A binder for this site has to cover greasy side chains on the target's helices while accommodating the charged and polar groups scattered among them. The target was a Bet v I/Major latex protein domain-containing protein from Seminavis robusta, and the binder was a 69-residue minibinder. All structures and binding effects described here were computed, not measured.

Target sequence: MTILAESPARSTHAKLDSSWETTIMNIEEGDQTKVAWSITYTDLDGNKTTQYFQRLEDTHVYSKTIKLVWGLIDKANGCDKTTKDFCYQEVLTLMEGQVATYGEGYLPHDLKTAINEIKECFA

Starting binder: MSVAEILAKMSDEQYEKVLRIYEQYDKEGNLSVENKEKLKQILKSYGKFSEDTFDDVIYLLRILFGDEQ

Co-folded model of the target and the binder:
Amino acid sequence: MTILAESPARSTHAKLDSSWETTIMNIEEGDQTKVAWSITYTDLDGNKTTQYFQRLEDTHVYSKTIKLVWGLIDKANGCDKTTKDFCYQEVLTLMEGQVATYGEGYLPHDLKTAINEIKECFA
Amino acid sequence: MSVAEILAKMSDEQYEKVLRIYEQYDKEGNLSVENKEKLKQILKSYGKFSEDTFDDVIYLLRILFGDEQ
């Protein structure tokens, strides 16, 4: 429950522009240059998570997803049990789908810990 | 598809429409018939729609964007 209790600070941090770095990457392959987008999130603990996408729009989906998840966790902490359980279940469902699609490296380090704490709430 | 998953996957254009709908809801204290229908049409594009799905989306939007305690 420790990291879930820090959710107000972590939600605020995730919304800060300084928490995110998006970089265009040029990859040479033979006589051609390919473009990819890299996005890095630095969590409140200073841990960095980097994801790669072919489109800039996908980096926006990634950051919006992480912001939404922390927003849900933050709001859940101020709610009655019924609303809290709804929010936590929505977070688990969303993150399980994203991990299944992109792998476990998709989750920032602080969110990995938060997801495990949420799962323990339903155990 | 969960409600949070729908919101996360929305295009920027649709997400802005949803936010504008919610902003009017927040200001006026209700959803107009027109805005309720717009939101319903947006949600239908992401899968099977039921009244329970619509209610859950409104509930989630109130949690995320509603007044602080």
């Amino acid at each position: 429950m420790t990291i879930l209790a820090e959710s107000p600070a972590r939600s605020t941090h995730a919304k800060l522009d300084s928490s995110w770095e998006t970089t265009i990457m040029n990859i040479e392959e033979g006589d051609q240059t390919k473009v990819a987008w890299s996005i890095t999130y630095t969590d409140l603990d200073g841990n960095k998570t980097t994801q790669y996408f072919q489109r800039l729009e996908d980096t926006h989906v990634y950051s919006k997803t992480i912001k939404l998840v922390w927003g849900l966790i933050d709001k859940a902490n101020g709610c009655d049990k019924t609303t809290k359980d709804f929010c936590y279940q929505e977070v688990l469902t969303l993150m399980e789908g994203q991990v299944a699609t992109y792998g476990e490296g998709y989750l920032p380090h602080d969110l990995k810990t938060a997801i495990n704490e949420i799962k323990e709430c339903f155990a | 598809m969960s409600v949070a998953e729908i919101l996360a996957k929305m295009s920027d254009e649709q997400y802005e429409k949803v936010l504008r709908i919610y902003e009017q809801y927040d200001k006026e204290g209700n959803l107009s018939v027109e805005n309720k229908e717009k939101l319903k049409q947006i949600l239908k594009s992401y899968g099977k729609f039921s009244e329970d799905t619509f209610d859950d989306v409104i509930y989630l939007l109130r949690i995320l964007f509603g007044d602080e305690q």

At the outset, the binder's first helix lay against target E90 and L94, and its fourth against target L68, L72, K75, T83, F86 and C87. Each candidate was made from the current lead, initially this design, and compared with it.

## Candidate 1: D56N and Y59F

The predicted interaction with the target was essentially unaffected by D56N and Y59F. Both mutations lay in the fourth helix. N56 gave up the aspartate's contact with target F86. F59 still met F86 but, lacking a hydroxyl, lost the hydrogen bond to T83. Binder E68 also lost its salt bridge to target K75. These interactions appeared dispensable, and the starting design remained the lead.

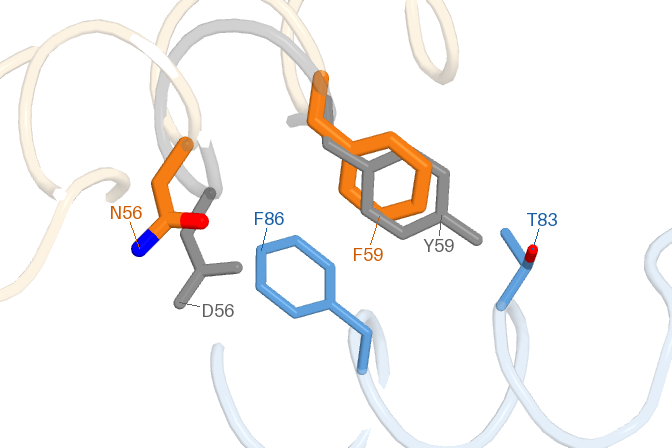
Y59F and D56N near target T83 and F86, with old side chains gray, new ones orange and target residues blue. Dashes in these pictures mark polar contacts in a single prediction; some don't hold up in repeat predictions, and the text doesn't count them.

## Candidate 2: A4V and L60T

Introducing A4V and L60T increased predicted affinity. In the first helix, V4 lost alanine's backbone hydrogen bond to target E90 but stayed against that residue and reached L94, a natural partner for its methyl groups. In the fourth, T60 only grazed F86, where leucine had touched both L72 and F86. Added nonpolar contact at position 4 may have helped, though neither mutation was isolated. Both were carried forward.

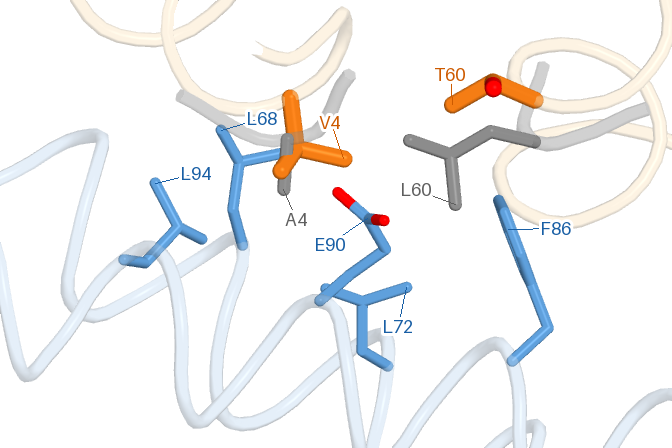
A4V and L60T with target L68, L72, F86, E90 and L94.

## Candidate 3: V4F

Between the V4F variant and the current lead, the predicted better binder was the lead, by a wide margin. Valine had rested against target E90 and L94, whereas the phenylalanine variant could not be placed reliably. The aromatic ring was probably too large for this space.

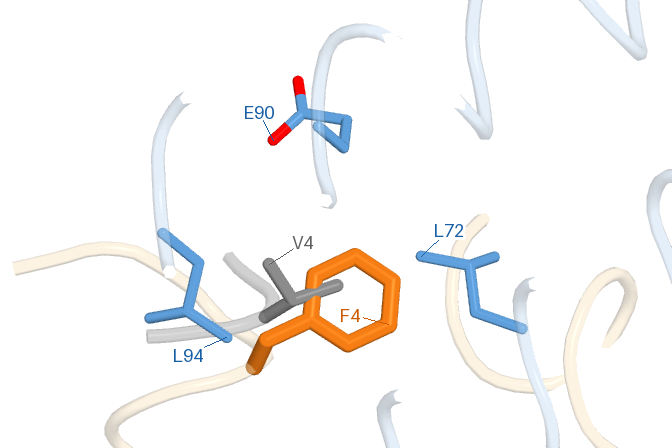
V4F with target L72, E90 and L94.

## Candidate 4: S2N and E5R

Per the model, S2N with E5R probably lowered affinity. In the N-terminal loop, S2 had hydrogen-bonded to target E90, but N2 only brushed E90 and T93. R5 kept the glutamate's contact with L94 and lost T93. Either change could have loosened this end of the binder, and neither was kept.

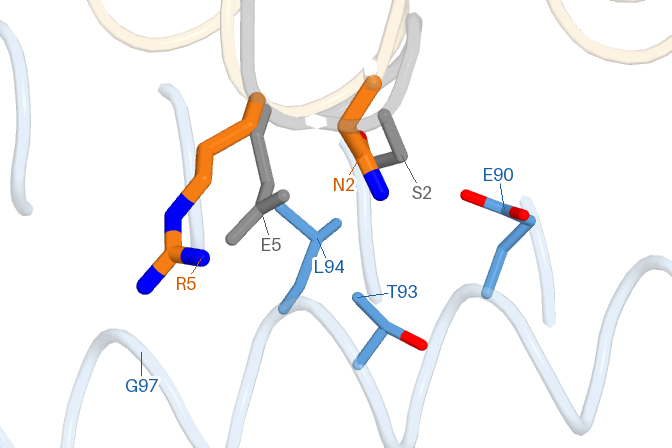
S2N and E5R with target E90, T93, L94 and G97.

## Candidate 5: I63L

According to the structural model, I63L left binding about the same. Moving the side chain's branch point preserved contact with target F86 and exchanged T83 for K75 and C87. This fourth-helix position apparently accepted either aliphatic shape, and the lead stood.

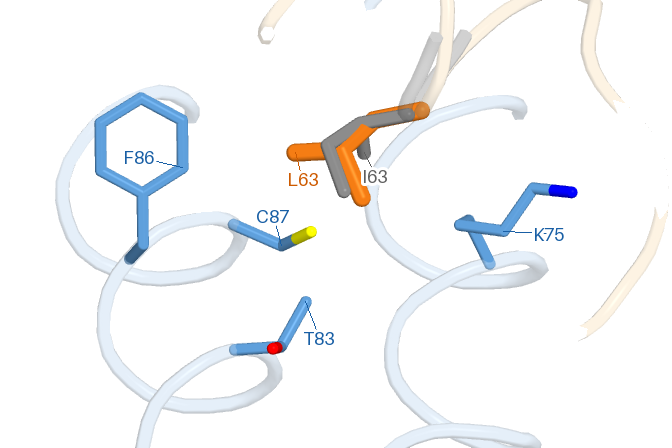
I63L with target K75, T83, F86 and C87.

## Candidate 6: S2N and V4G

The S2N and V4G variant was predicted to bind far more weakly than the current lead, and had no dependable placement. Glycine removed the side chain that had met target E90 and L94, and it tends to destabilize helices. S2N had accompanied a milder loss in candidate 4, which suggested, without proving, that V4G did much of the damage. Both were dropped.

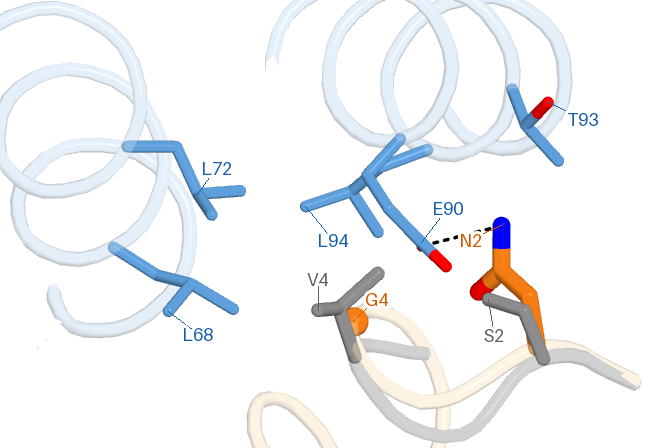
S2N and V4G with target L68, L72, E90, T93 and L94.

## Candidate 7: L7T and L64I

With L7T and L64I, the predicted interaction suffered badly, and no trustworthy complex emerged. Binder L7 had lightly touched target K64 and L68, while L64 had lain against L68 and L72. Both replacements branch near the backbone, and threonine adds polarity, so either might have fitted these leucines poorly. The lead was retained.

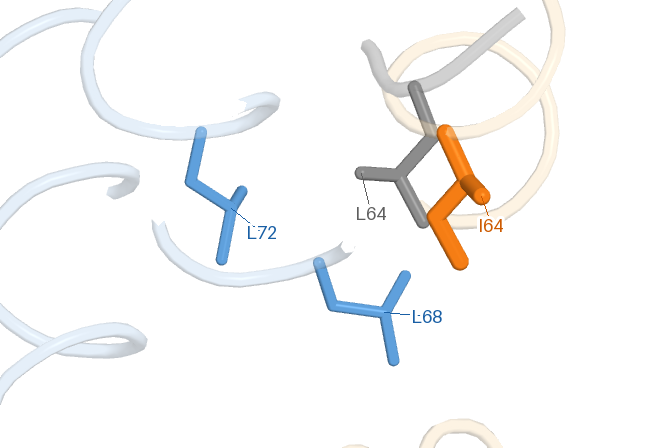
L64I near target L68 and L72, with the variant laid onto the earlier design's pose.

## Candidate 8: Y59R and I63V

Introducing Y59R and I63V raised predicted affinity. R59 maintained contact with target F86, whose ring can suit arginine's long, flat-tipped side chain. The smaller V63 left T83 and F86 for L72, K75 and C87. In the first helix, V4 gained target L68 and A8 gained K64, although S2 lost its hydrogen bond to E90. The pair may have let the binder settle differently, and it became part of the lead.

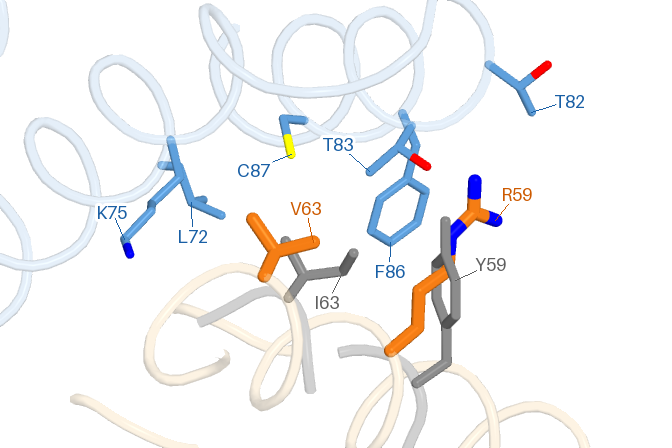
Y59R and I63V with target L72, K75, T82, T83, F86 and C87.

## Candidate 9: A8M and G66M

Of the variant carrying A8M and G66M and the current lead, the lead was expected to bind far better. The variant's position on the target was unresolved. A8 had sat against target K64 and T65, where methionine may have been crowded. G66 had only skimmed K75, but replacing it could have restricted the C-terminal loop. Neither was adopted.

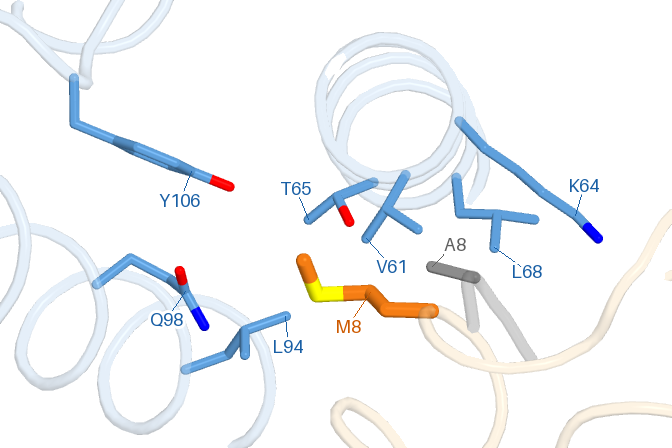
A8M near target V61, K64, T65, L68 and L94, with the variant laid onto the earlier design's pose.

## Candidate 10: V3A and K36R

Per the model, V3A with K36R probably boosted affinity. V3 had made only glancing contact with target E90, whereas A3 formed a backbone hydrogen bond to it, perhaps because the smaller side chain allowed a closer approach. Position 36, in the third helix, had no persistent target contact as either residue. The contacts pointed toward V3A without isolating it, and both were kept.

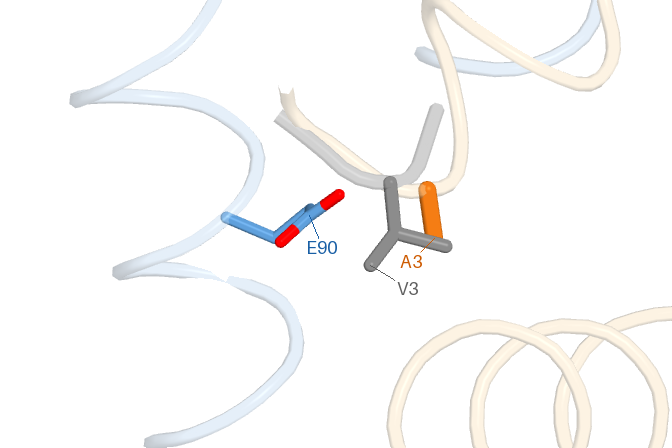
V3A beside target E90.

## Candidate 11: E5R and L64A

According to the structural model, E5R with L64A sharply decreased binding, leaving no credible docking arrangement. E5 had touched target L94, and L64 had covered G71 and L72. Alanine presumably could not fill the leucine's place, although E5R, also present in the weaker candidate 4, may have contributed. The lead did not change.

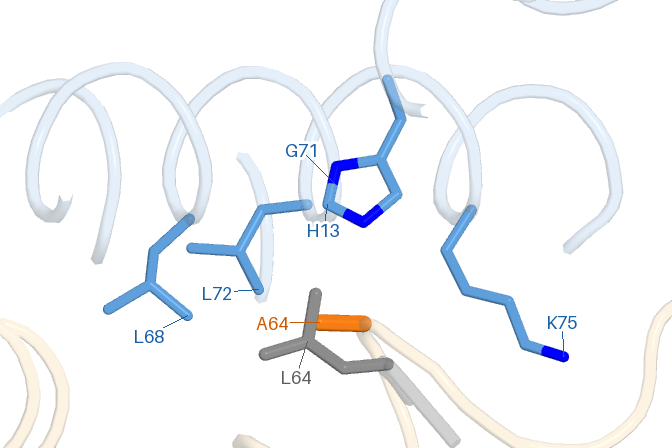
L64A with target H13, L68, G71, L72 and K75.

## Candidate 12: R59A and F65L

The R59A and F65L variant was a weaker predicted binder than the current lead. A59 still touched target F86, though with less surface to offer. Position 65 had no lasting target contact either way, so F65L might have acted through the binder's own fold. Target K64 lost binder L7 and Y15 as partners and gained M10. Both mutations were discarded.

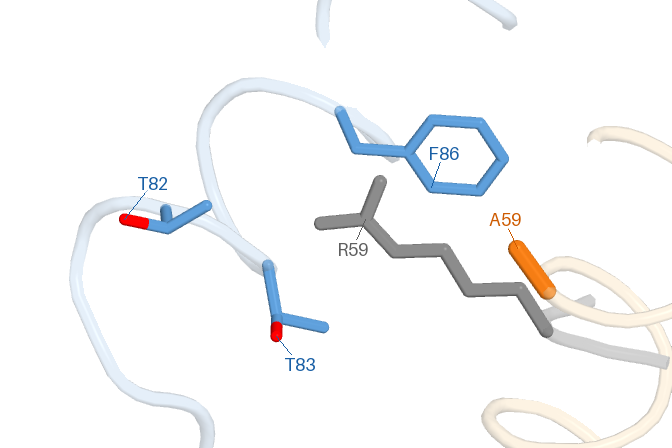
R59A with target T82, T83 and F86.

## Candidate 13: D67P

The predicted interaction benefited from D67P. Neither residue at this C-terminal loop position engaged the target consistently. Elsewhere, V4 gained target T65, L7 gained L68 and D56 gained F86, while L7 and Y15 lost K64 and L64 lost G71. Proline may have stiffened the loop, but the contacts offered no direct explanation. This variant became the lead.

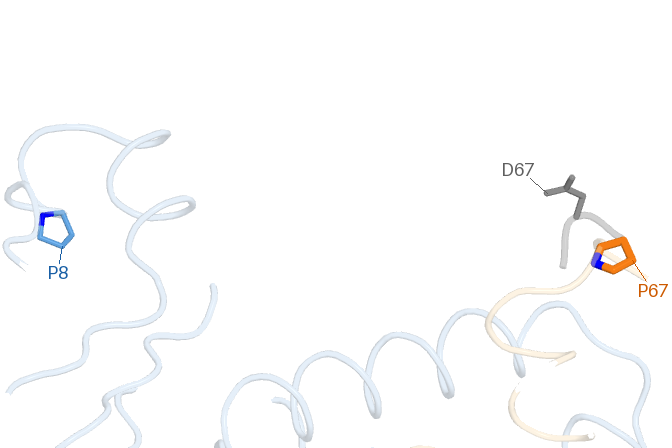
D67P with target P8.

## Candidate 14: A8L and R59L

Introducing A8L and R59L greatly decreased predicted affinity. L8 added target L68 and L94 to alanine's contacts with K64 and T65, and L59 stayed on F86. However, V4 lost T65 and L68, and E5 lost L94. The larger residue 8 may have displaced its neighbors, though R59L could have shared the blame. Neither was retained.

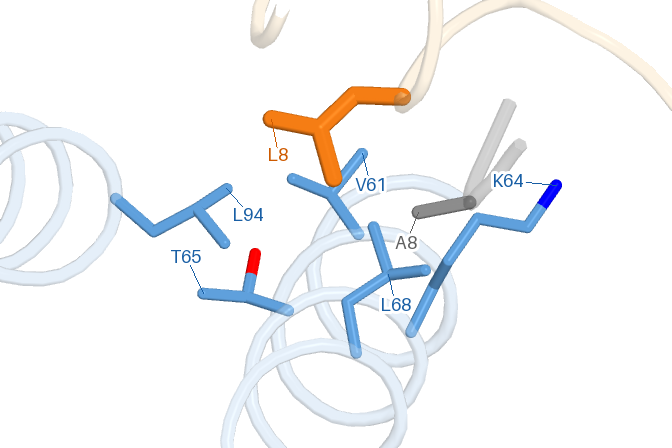
A8L with target V61, K64, T65, L68 and L94.

## Candidate 15: S2H and R59E

Between the variant with S2H and R59E and the current lead, the model strongly preferred the lead as a binder. H2 leaned on target T93 and L94, where serine had only skimmed E90 and L94. E59 still met F86, so lost contact did not explain the result. Reversing the charge may have been costly, since binder D56 already lay near target E90, but S2H could not be excluded. The pair was dropped.

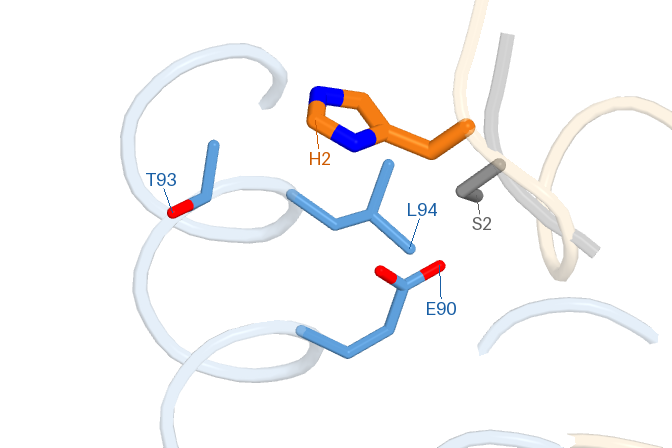
S2H with target E90, T93 and L94.

## Candidate 16: S45K

Per the model, S45K probably did not alter affinity. Neither serine nor lysine at this third-helix position held a target contact. The like-charge approach of binder D56 to target E90 disappeared without evident benefit, and the lead stayed in place.

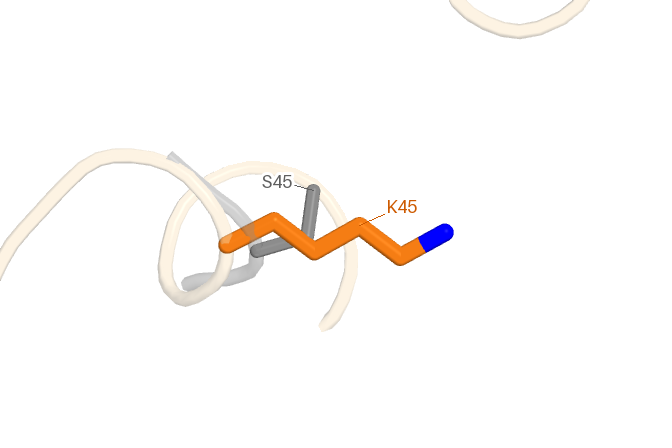
S45K, with no target residue close enough to be drawn.

## What the predictions favor

The best design was candidate 13, carrying V3A, A4V, K36R, Y59R, L60T, I63V and D67P. It had a confidently modelled interface and was predicted to bind far better than the start.

Final binder: MSAVEILAKMSDEQYEKVLRIYEQYDKEGNLSVENREKLKQILKSYGKFSEDTFDDVIRTLRVLFGPEQ

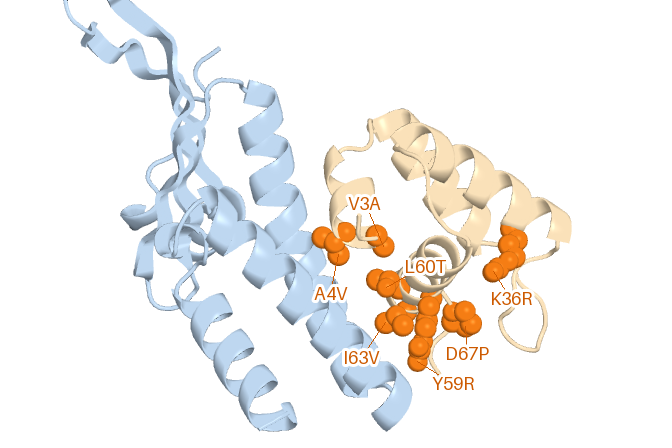
The final complex, with the target pale blue, the binder pale orange and side chains that differ from the start as orange spheres.

The predictions favored compact nonpolar side chains along the first helix: valine at 4 against target T65, L68 and L94, leucine at 7 against L68, and alanine at 8 against K64 and T65. Beside them, target K64 formed a backbone hydrogen bond with binder M10 and a salt bridge with D12. On the fourth helix, they favored T60, V63 and L64 around target L72, with R59 against F86. Alanine at 3 and proline at 67 were also preferred, although among the retained mutations only D67P was tested alone.

The clearest thing to avoid was an aromatic ring at position 4. Glycine at 4, larger residues at 8, replacements for S2, E5, L7 or L64, and alanine, leucine or glutamate at 59 all appeared in weaker predicted binders, though always alongside another mutation. Overall, the predictions favored side chains sized to seat both helices together over ones that simply touched more of the target.